A nanobody on the helices and strand edge of an ABM domain

The target is an ABM domain-containing protein, and the nanobody covers a patch where a helical stretch runs beside the edge of a beta sheet. The binder's CDR1 and CDR2 loops lie over the helical part, while CDR3 reaches along the strand. Every structure and outcome here is a computed view of the interface, with nothing measured in a lab.

The target sequence: MSRVTFVSRMTVKEGREADFVRLCKQLTEKVHASEPDTLYYEFFRLREPRRYAVIESFASQEAEEAHMNSAALAELGPGIIDCLDGEYVREYLDPFEAP

The starting nanobody: QVQLQESGGGLVQAGGSLRLSCAASRSFLNRSFVNWYRQPPGMQRELVATISKRLVTYYADSVKGRFTISRDRARNTVYLQMNSLKPEDTGVYYCNALLFDRETQRLDEYWGQGTQVTVSS

Here is the predicted structure of the unmutated complex.
Amino acid sequence: MSRVTFVSRMTVKEGREADFVRLCKQLTEKVHASEPDTLYYEFFRLREPRRYAVIESFASQEAEEAHMNSAALAELGPGIIDCLDGEYVREYLDPFEAP
Amino acid sequence: QVQLQESGGGLVQAGGSLRLSCAASRSFLNRSFVNWYRQPPGMQRELVATISKRLVTYYADSVKGRFTISRDRARNTVYLQMNSLKPEDTGVYYCNALLFDRETQRLDEYWGQGTQVTVSS
């Protein structure tokens, strides 16, 4: 199985949450419309103030790389990162039946 | 510490061209998502152009058709070719690199000091 899944956690600057949410929604919409090999792509509010996560799952390493080099991410990614206050931390999640 | 270096700014008449360069003290730039920002006088910094590791590009509407972002992988350098310059393109231009560090699982962000571009009418 070559599926790739991760969660990334982020903190958003005070006063930037509205921009962050708007950009994340735009990105999610484009991903769903254009990436058939992206199996899951959703942003979430965490229960702590200004904390957010994204869960991403791809059919393969190639699908992950395609997303990382997509037109959607080139357009919307920089603005999302610009909203962050501190660390962007990614944690890869392996299924129990990983190769 | 790793540092980005911009060059190629200057004074130019409207309608002219400039090419900005961004290089790093180490060869990580080829593996980075690279952005050009500009800060016009008295205004907030704004995204101008982006290039992914695999050369997918994005341009702000205000510069589409006039600016081109590109890489020279052999020189580990990113360029911003700016044609048909207008007075509203005046500002400090910053190179920004985003690199996902696989060992730390964190997104590293690097900025240059900026290079001034002034477009006279």

Residues are numbered sequentially along each chain, without an antibody numbering scheme. Substitutions are always in the binder, and each step is compared with the reference, the best design so far.

The first step is Arg54Met/Arg106Pro. Arg54 in CDR2 forms a salt bridge with the target's Glu65 and a backbone hydrogen bond to Asn69, while Arg106 in CDR3 pairs with Glu87 and touches Val89. What this does is sharply reduce predicted binding. No reliable pose emerges. Both charge pairs are removed and proline may distort CDR3, but these effects can't be separated.

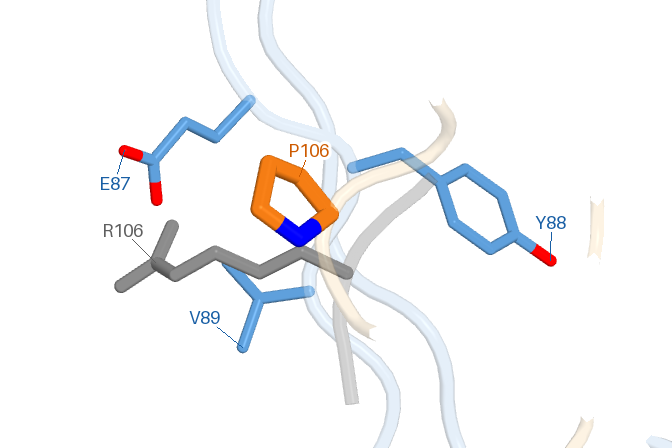
Arg106Pro beside the target's Glu87, Tyr88 and Val89, with the old side chain gray, the new one orange and target residues blue. Only one of the repeated predictions is pictured each time, with dashes for its possible hydrogen bonds; a bond that most other predictions lack is treated as absent in the text.

Next is Ser52Tyr, at a CDR2 serine that hydrogen-bonds to the target's Asn69. This variant is dropped, as it is predicted to bind far worse. It finds no convincing placement, perhaps because a large ring can't reproduce serine's short-range bond.

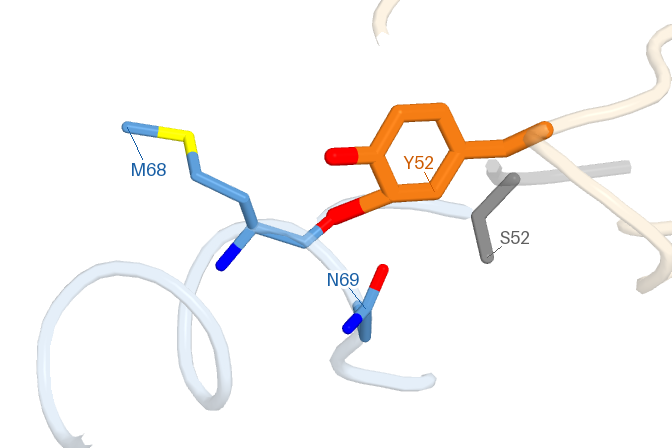
Ser52Tyr near the target's Met68 and Asn69.

Leu98Gln/Phe100Ile changes two CDR3 residues: Leu98 rests on the target's Ile81, and Phe100 on Arg90 and Tyr92. The binder's modelled grip loosens. Gln98 still meets Ile81, but Ile100 touches Tyr88 and Arg90 without reaching Tyr92, and the binder's Phe33 loses the target's Pro78. Poorer hydrophobic packing is plausible, from either substitution.

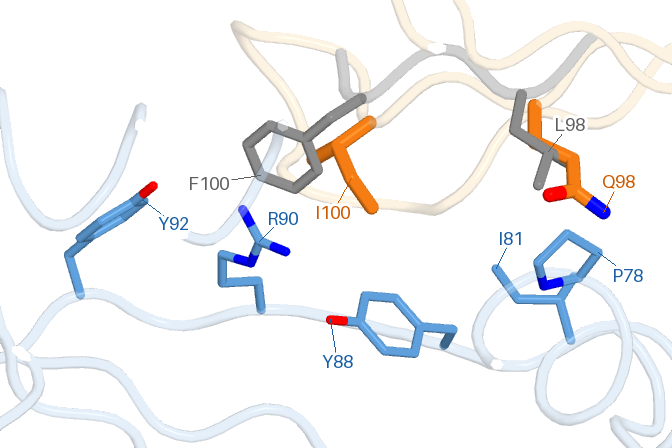
Leu98Gln/Phe100Ile among the target's Pro78, Ile81, Tyr88, Arg90 and Tyr92.

Ser52Gly removes the side chain that bonds to the target's Asn69. Its effect is to cut predicted binding steeply. Gly52 makes no lasting contact, and the binder's Arg45 ends up near the target's like-charged Lys13. Since both growing and shrinking it fail, the serine probably supplies a precisely placed hydroxyl.

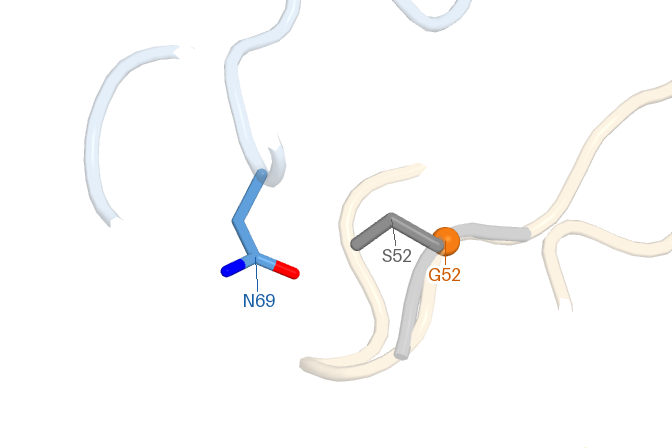
Ser52Gly opposite the target's Asn69.

Arg106Trp replaces the partner of the target's Glu87 on its own. The variant is set aside, with weaker binding expected. Tryptophan lies against Glu87 and Val89, and the binder's Arg102 gains a hydrogen bond to the target's Tyr92, but these apparently don't repay the lost salt bridge.

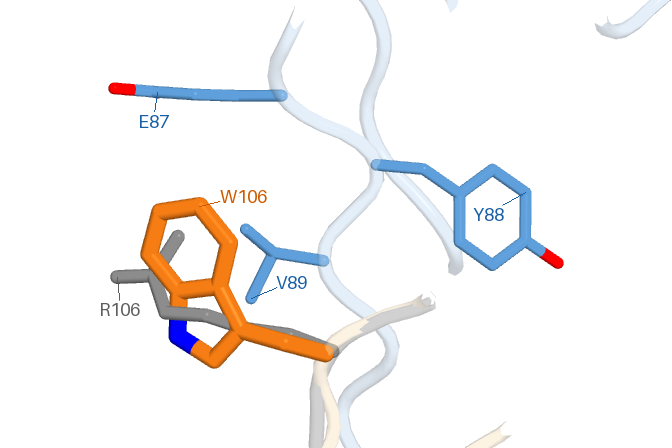
Arg106Trp with the target's Glu87, Tyr88 and Val89.

Gln105Gly/Glu109Arg also alters CDR3. Gln105 leans on the target's Arg90 and bonds to it backbone to backbone, while Glu109 only grazes Ile81. The predicted grip tightens, and this becomes the reference. Gly105 keeps the backbone bond. Arg109 lies against Ile81 and hydrogen-bonds to the backbone of the target's Ile81, Leu84 and Gly86, and the binder's Arg102 gains a salt bridge to Glu64 and a hydrogen bond to Tyr92. Arginine can donate to backbone carbonyls where glutamate cannot, which may help, though neither substitution is tested alone.

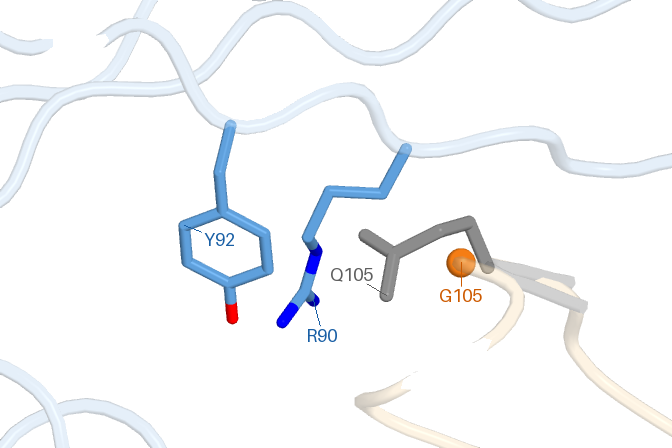
Gln105Gly beside the target's Arg90 and Tyr92.

Tyr58Phe/Gly105Ile follows. Tyr58 in CDR2 covers the target's Ala74 and Glu75, and Gly105 has only its backbone bond to Arg90. What the pair does is lower predicted binding. Phe58 keeps its contacts, and Ile105 retains the bond while adding contact with Arg90 and Tyr92. However, the binder's Phe100, Arg102 and Arg109 lose contacts with Tyr88, Tyr92 and Ile81 respectively, suggesting that CDR3 has shifted.

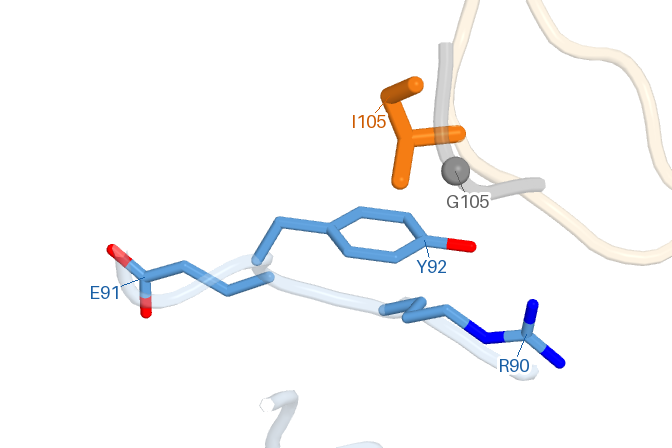
Gly105Ile along the target's Arg90, Glu91 and Tyr92.

Tyr58Phe alone takes the hydroxyl off the ring that covers the target's Ala74 and Glu75. For this variant, the prediction is no real gain or loss. Both contacts persist, so the hydroxyl seems dispensable, and the previous loss points toward Ile105.

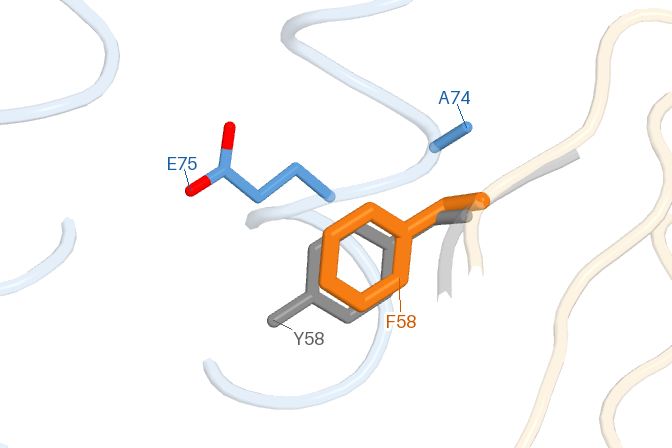
Tyr58Phe over the target's Ala74 and Glu75.

Phe33Met alters a CDR1 residue that sits against the target's Ala74 and Pro78. The modelled hold grows firmer, making this the new reference. Met33 touches only Pro78, while the binder's Thr50 gains a hydrogen bond to the backbone of Ala74. The slimmer, flexible side chain may let CDR2 settle against the helix.

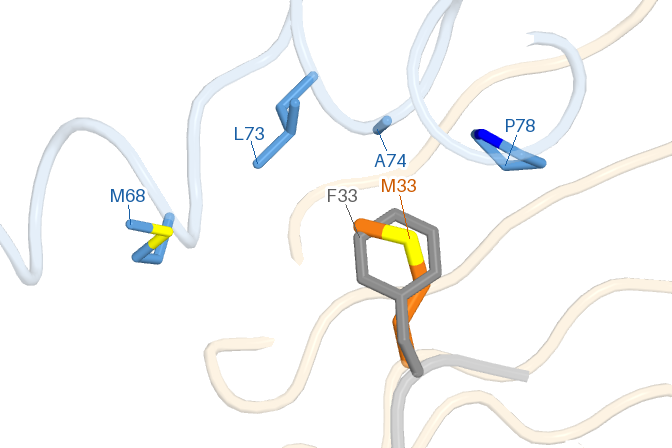
Phe33Met near the target's Met68, Leu73, Ala74 and Pro78.

Tyr58Val/Leu107Val shortens both the residue over the target's Ala74 and Glu75 and a CDR3 leucine that touches Ile81 and Tyr88. What this does is weaken predicted binding. Val58 keeps its partners and adds Ala71, while Val107 bonds to the backbone of Tyr88 but falls short of Ile81. The binder's Ser52 also loses the target's Asn69, a possible cause that can't be assigned to either valine.

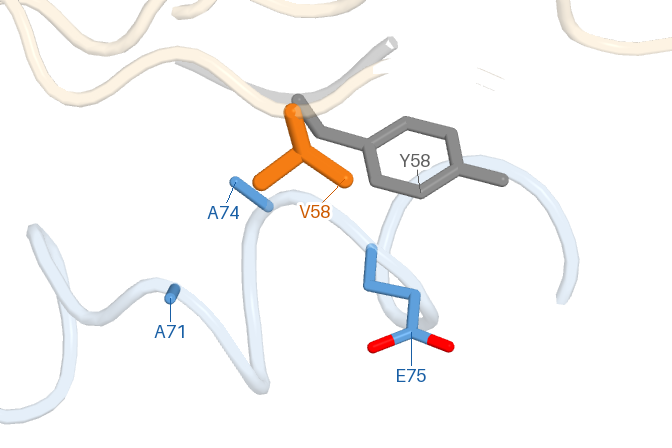
Tyr58Val with the target's Ala71, Ala74 and Glu75.

Then comes Arg102Lys/Gly105Ser. Arg102 in CDR3 engages the target's Gln61, Glu64 and Tyr92, and Gly105 bonds to Arg90. The variant is about even in predicted binding, so the reference stays. Lys102 holds no steady contact, Ser105 keeps the backbone bond, and Leu107 gains one to the target's Tyr88. Arg102's contacts may matter less than they appear to.

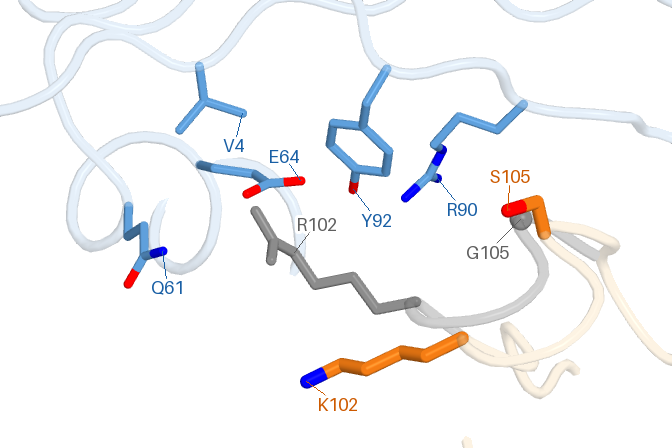
Arg102Lys/Gly105Ser near the target's Gln61, Glu64, Arg90 and Tyr92.

Tyr58Phe returns, now alongside Met33, at the ring facing the target's Ala74 and Glu75. The computed grip stays much as it was. Phenylalanine again preserves both contacts, consistent with a position that needs no hydroxyl.

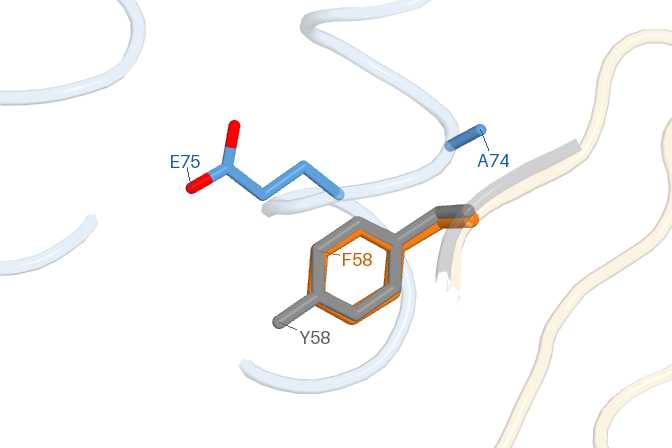
Tyr58Phe against the target's Ala74 and Glu75.

Leu107Asn puts a polar residue where leucine meets the target's Ile81 and Tyr88. What it does is leave predicted binding roughly unchanged. Asn107 gives up Ile81 but touches Tyr88 and bonds to its backbone, while the binder's Phe100 gains the target's Met68 and Tyr92. Leucine's contact with Ile81 seems replaceable.

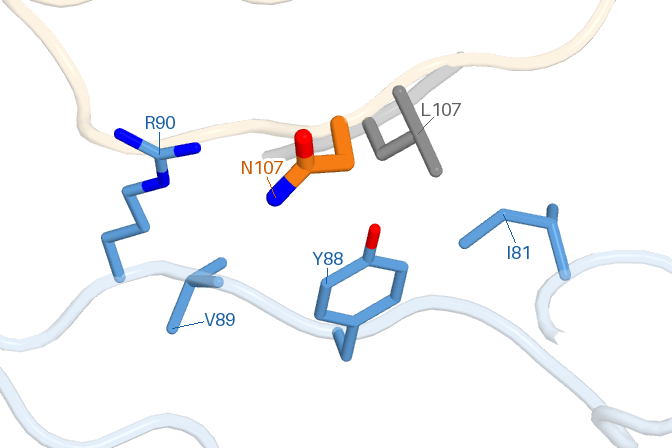
Leu107Asn near the target's Ile81, Tyr88, Val89 and Arg90.

Thr50Leu changes the CDR2 threonine that bonds to the backbone of the target's Ala74 and nestles against Ala74 and Pro78. The variant is discarded, with far weaker binding predicted. No dependable complex forms. Leucine lacks the hydroxyl and is probably too large for this spot.

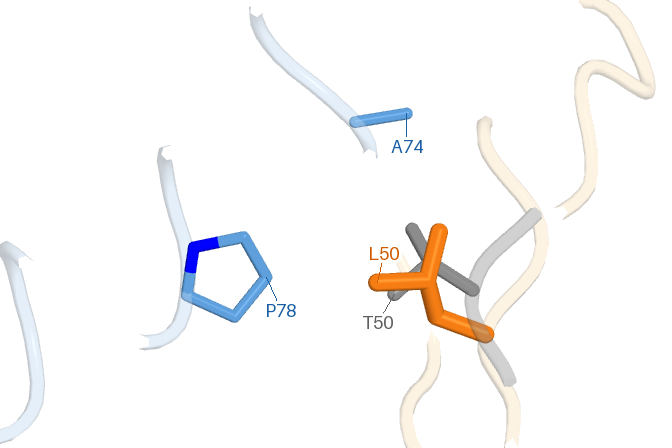
Thr50Leu facing the target's Ala74 and Pro78.

Arg102Tyr swaps out the arginine that reaches the target's Gln61, Glu64 and Tyr92. The modelled hold is about the same. Tyr102 touches Glu64 and hydrogen-bonds to Glu65, while the binder's Phe100 gains Met68 and Leu107 bonds to Tyr88's backbone. A positive charge here appears optional.

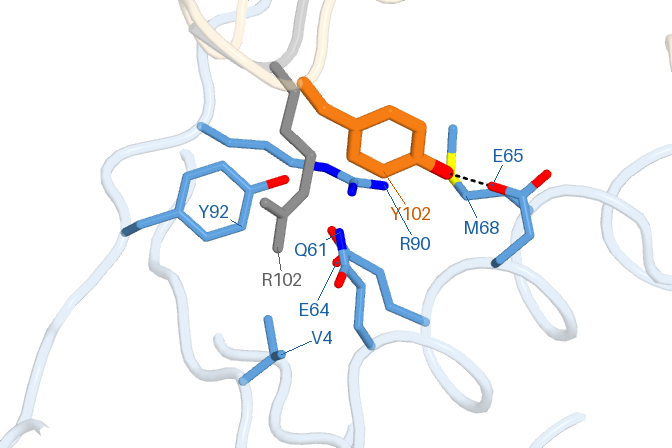
Arg102Tyr near the target's Gln61, Glu64, Glu65 and Tyr92.

Tyr58Ser/Gly105Tyr removes the ring over the target's Ala74 and Glu75 and adds one at the backbone link to Arg90. The net effect on predicted binding is close to nil. Ser58 keeps both partners, and Tyr105 keeps the bond while lying against Arg90 and Tyr92, although the binder's Thr50 loses its hydrogen bond. Bulk alone therefore seems a poor explanation for Ile105, whose branching next to the backbone may be the trouble.

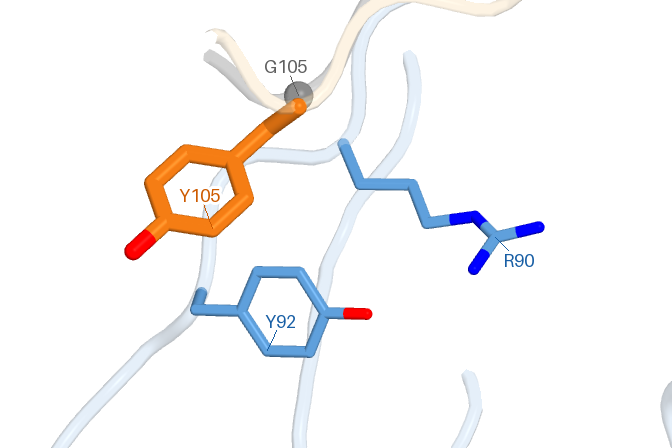
Gly105Tyr beside the target's Arg90 and Tyr92.

Thr50Glu/Leu107Ile changes the threonine against the target's Ala74 and Pro78, and the leucine against Ile81 and Tyr88. This variant is dropped, with a large predicted loss. Its pose is unresolved. A long, charged side chain in that snug, nonpolar site is the likelier culprit given Thr50Leu, though Ile107 isn't cleared.

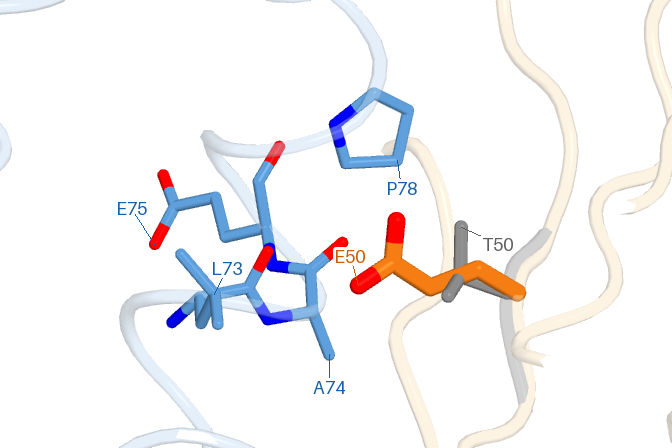
Thr50Glu, laid onto the earlier design's pose, near the target's Leu73, Ala74, Glu75 and Pro78.

Ser52Tyr is tried on the current reference, where serine still bonds to the target's Asn69. The predicted grip loosens greatly. Tyr52 touches Met68 and Asn69 without that bond, and the binder's Arg54 loses both Glu65 and Asn69. The ring seems to push its neighbor out of position.

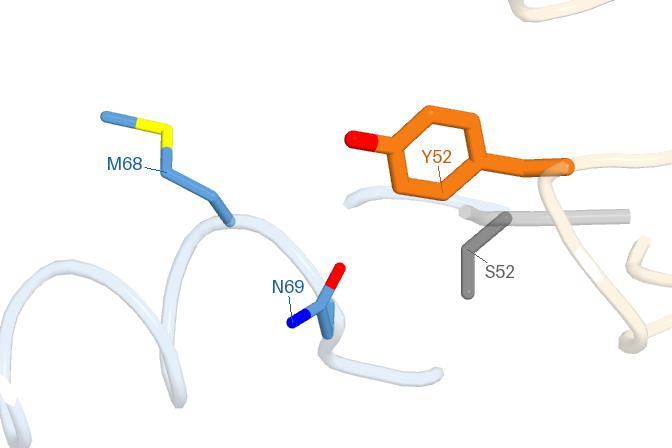
Ser52Tyr against the target's Met68 and Asn69.

Arg54Tyr/Tyr58Arg replaces the arginine that holds the target's Glu65 and Asn69, and the tyrosine over Ala74 and Glu75. What it does is strongly reduce predicted binding. Tyr54 merely touches Asn69, Arg58 keeps its contacts without forming a salt bridge, and the binder's Thr50 and Ser52 lose their hydrogen bonds. Losing Arg54 plausibly unsettles CDR2, but Arg58 may contribute.

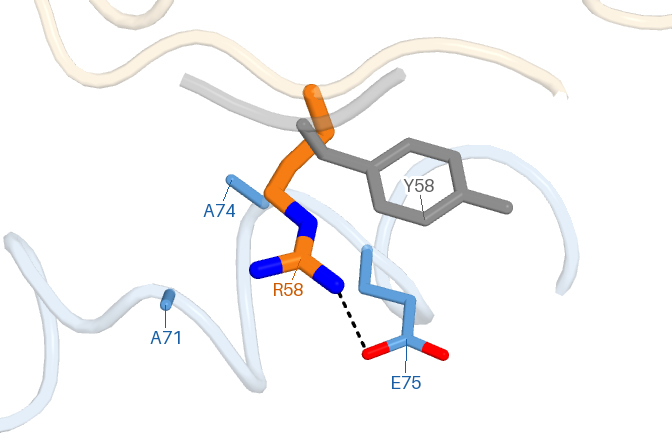
Tyr58Arg near the target's Ala71, Ala74 and Glu75.

The best design overall carries Phe33Met/Gln105Gly/Glu109Arg. It is predicted to bind better than the start, with a confidently modelled interface.

Its sequence: QVQLQESGGGLVQAGGSLRLSCAASRSFLNRSMVNWYRQPPGMQRELVATISKRLVTYYADSVKGRFTISRDRARNTVYLQMNSLKPEDTGVYYCNALLFDRETGRLDRYWGQGTQVTVSS

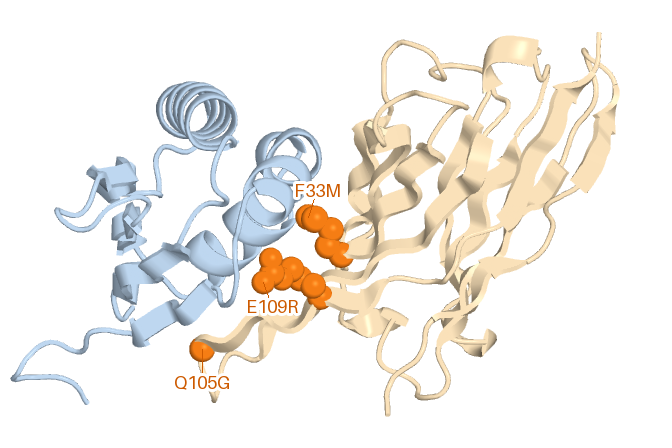
The final complex, with the target pale blue, the binder pale orange and the side chains that differ from the start as orange spheres.

On the helical side, the predictions favor small hydroxyl residues in the binder: Ser52 for the target's Asn69, and Thr50 against Ala74 and Pro78. Methionine suits binder position 33 better than phenylalanine. Arg54, paired with the target's Glu65, looks worth keeping, though it was only replaced in combination.

Along the strand, the predictions favor Arg106 opposite the target's Glu87, and a preserved backbone bond from binder position 105 to Arg90. Gly105 and Arg109 help as a pair, with the arginine reaching the target's backbone around Gly86, and Leu98 and Phe100 together outdo their replacements. Binder positions 58, 102 and 107 allow some variety. The things to avoid are bulk at 50 or 52, glycine at 52, giving up the salt bridges at 54 and 106 and, more tentatively, beta-branched side chains at 105 and 107.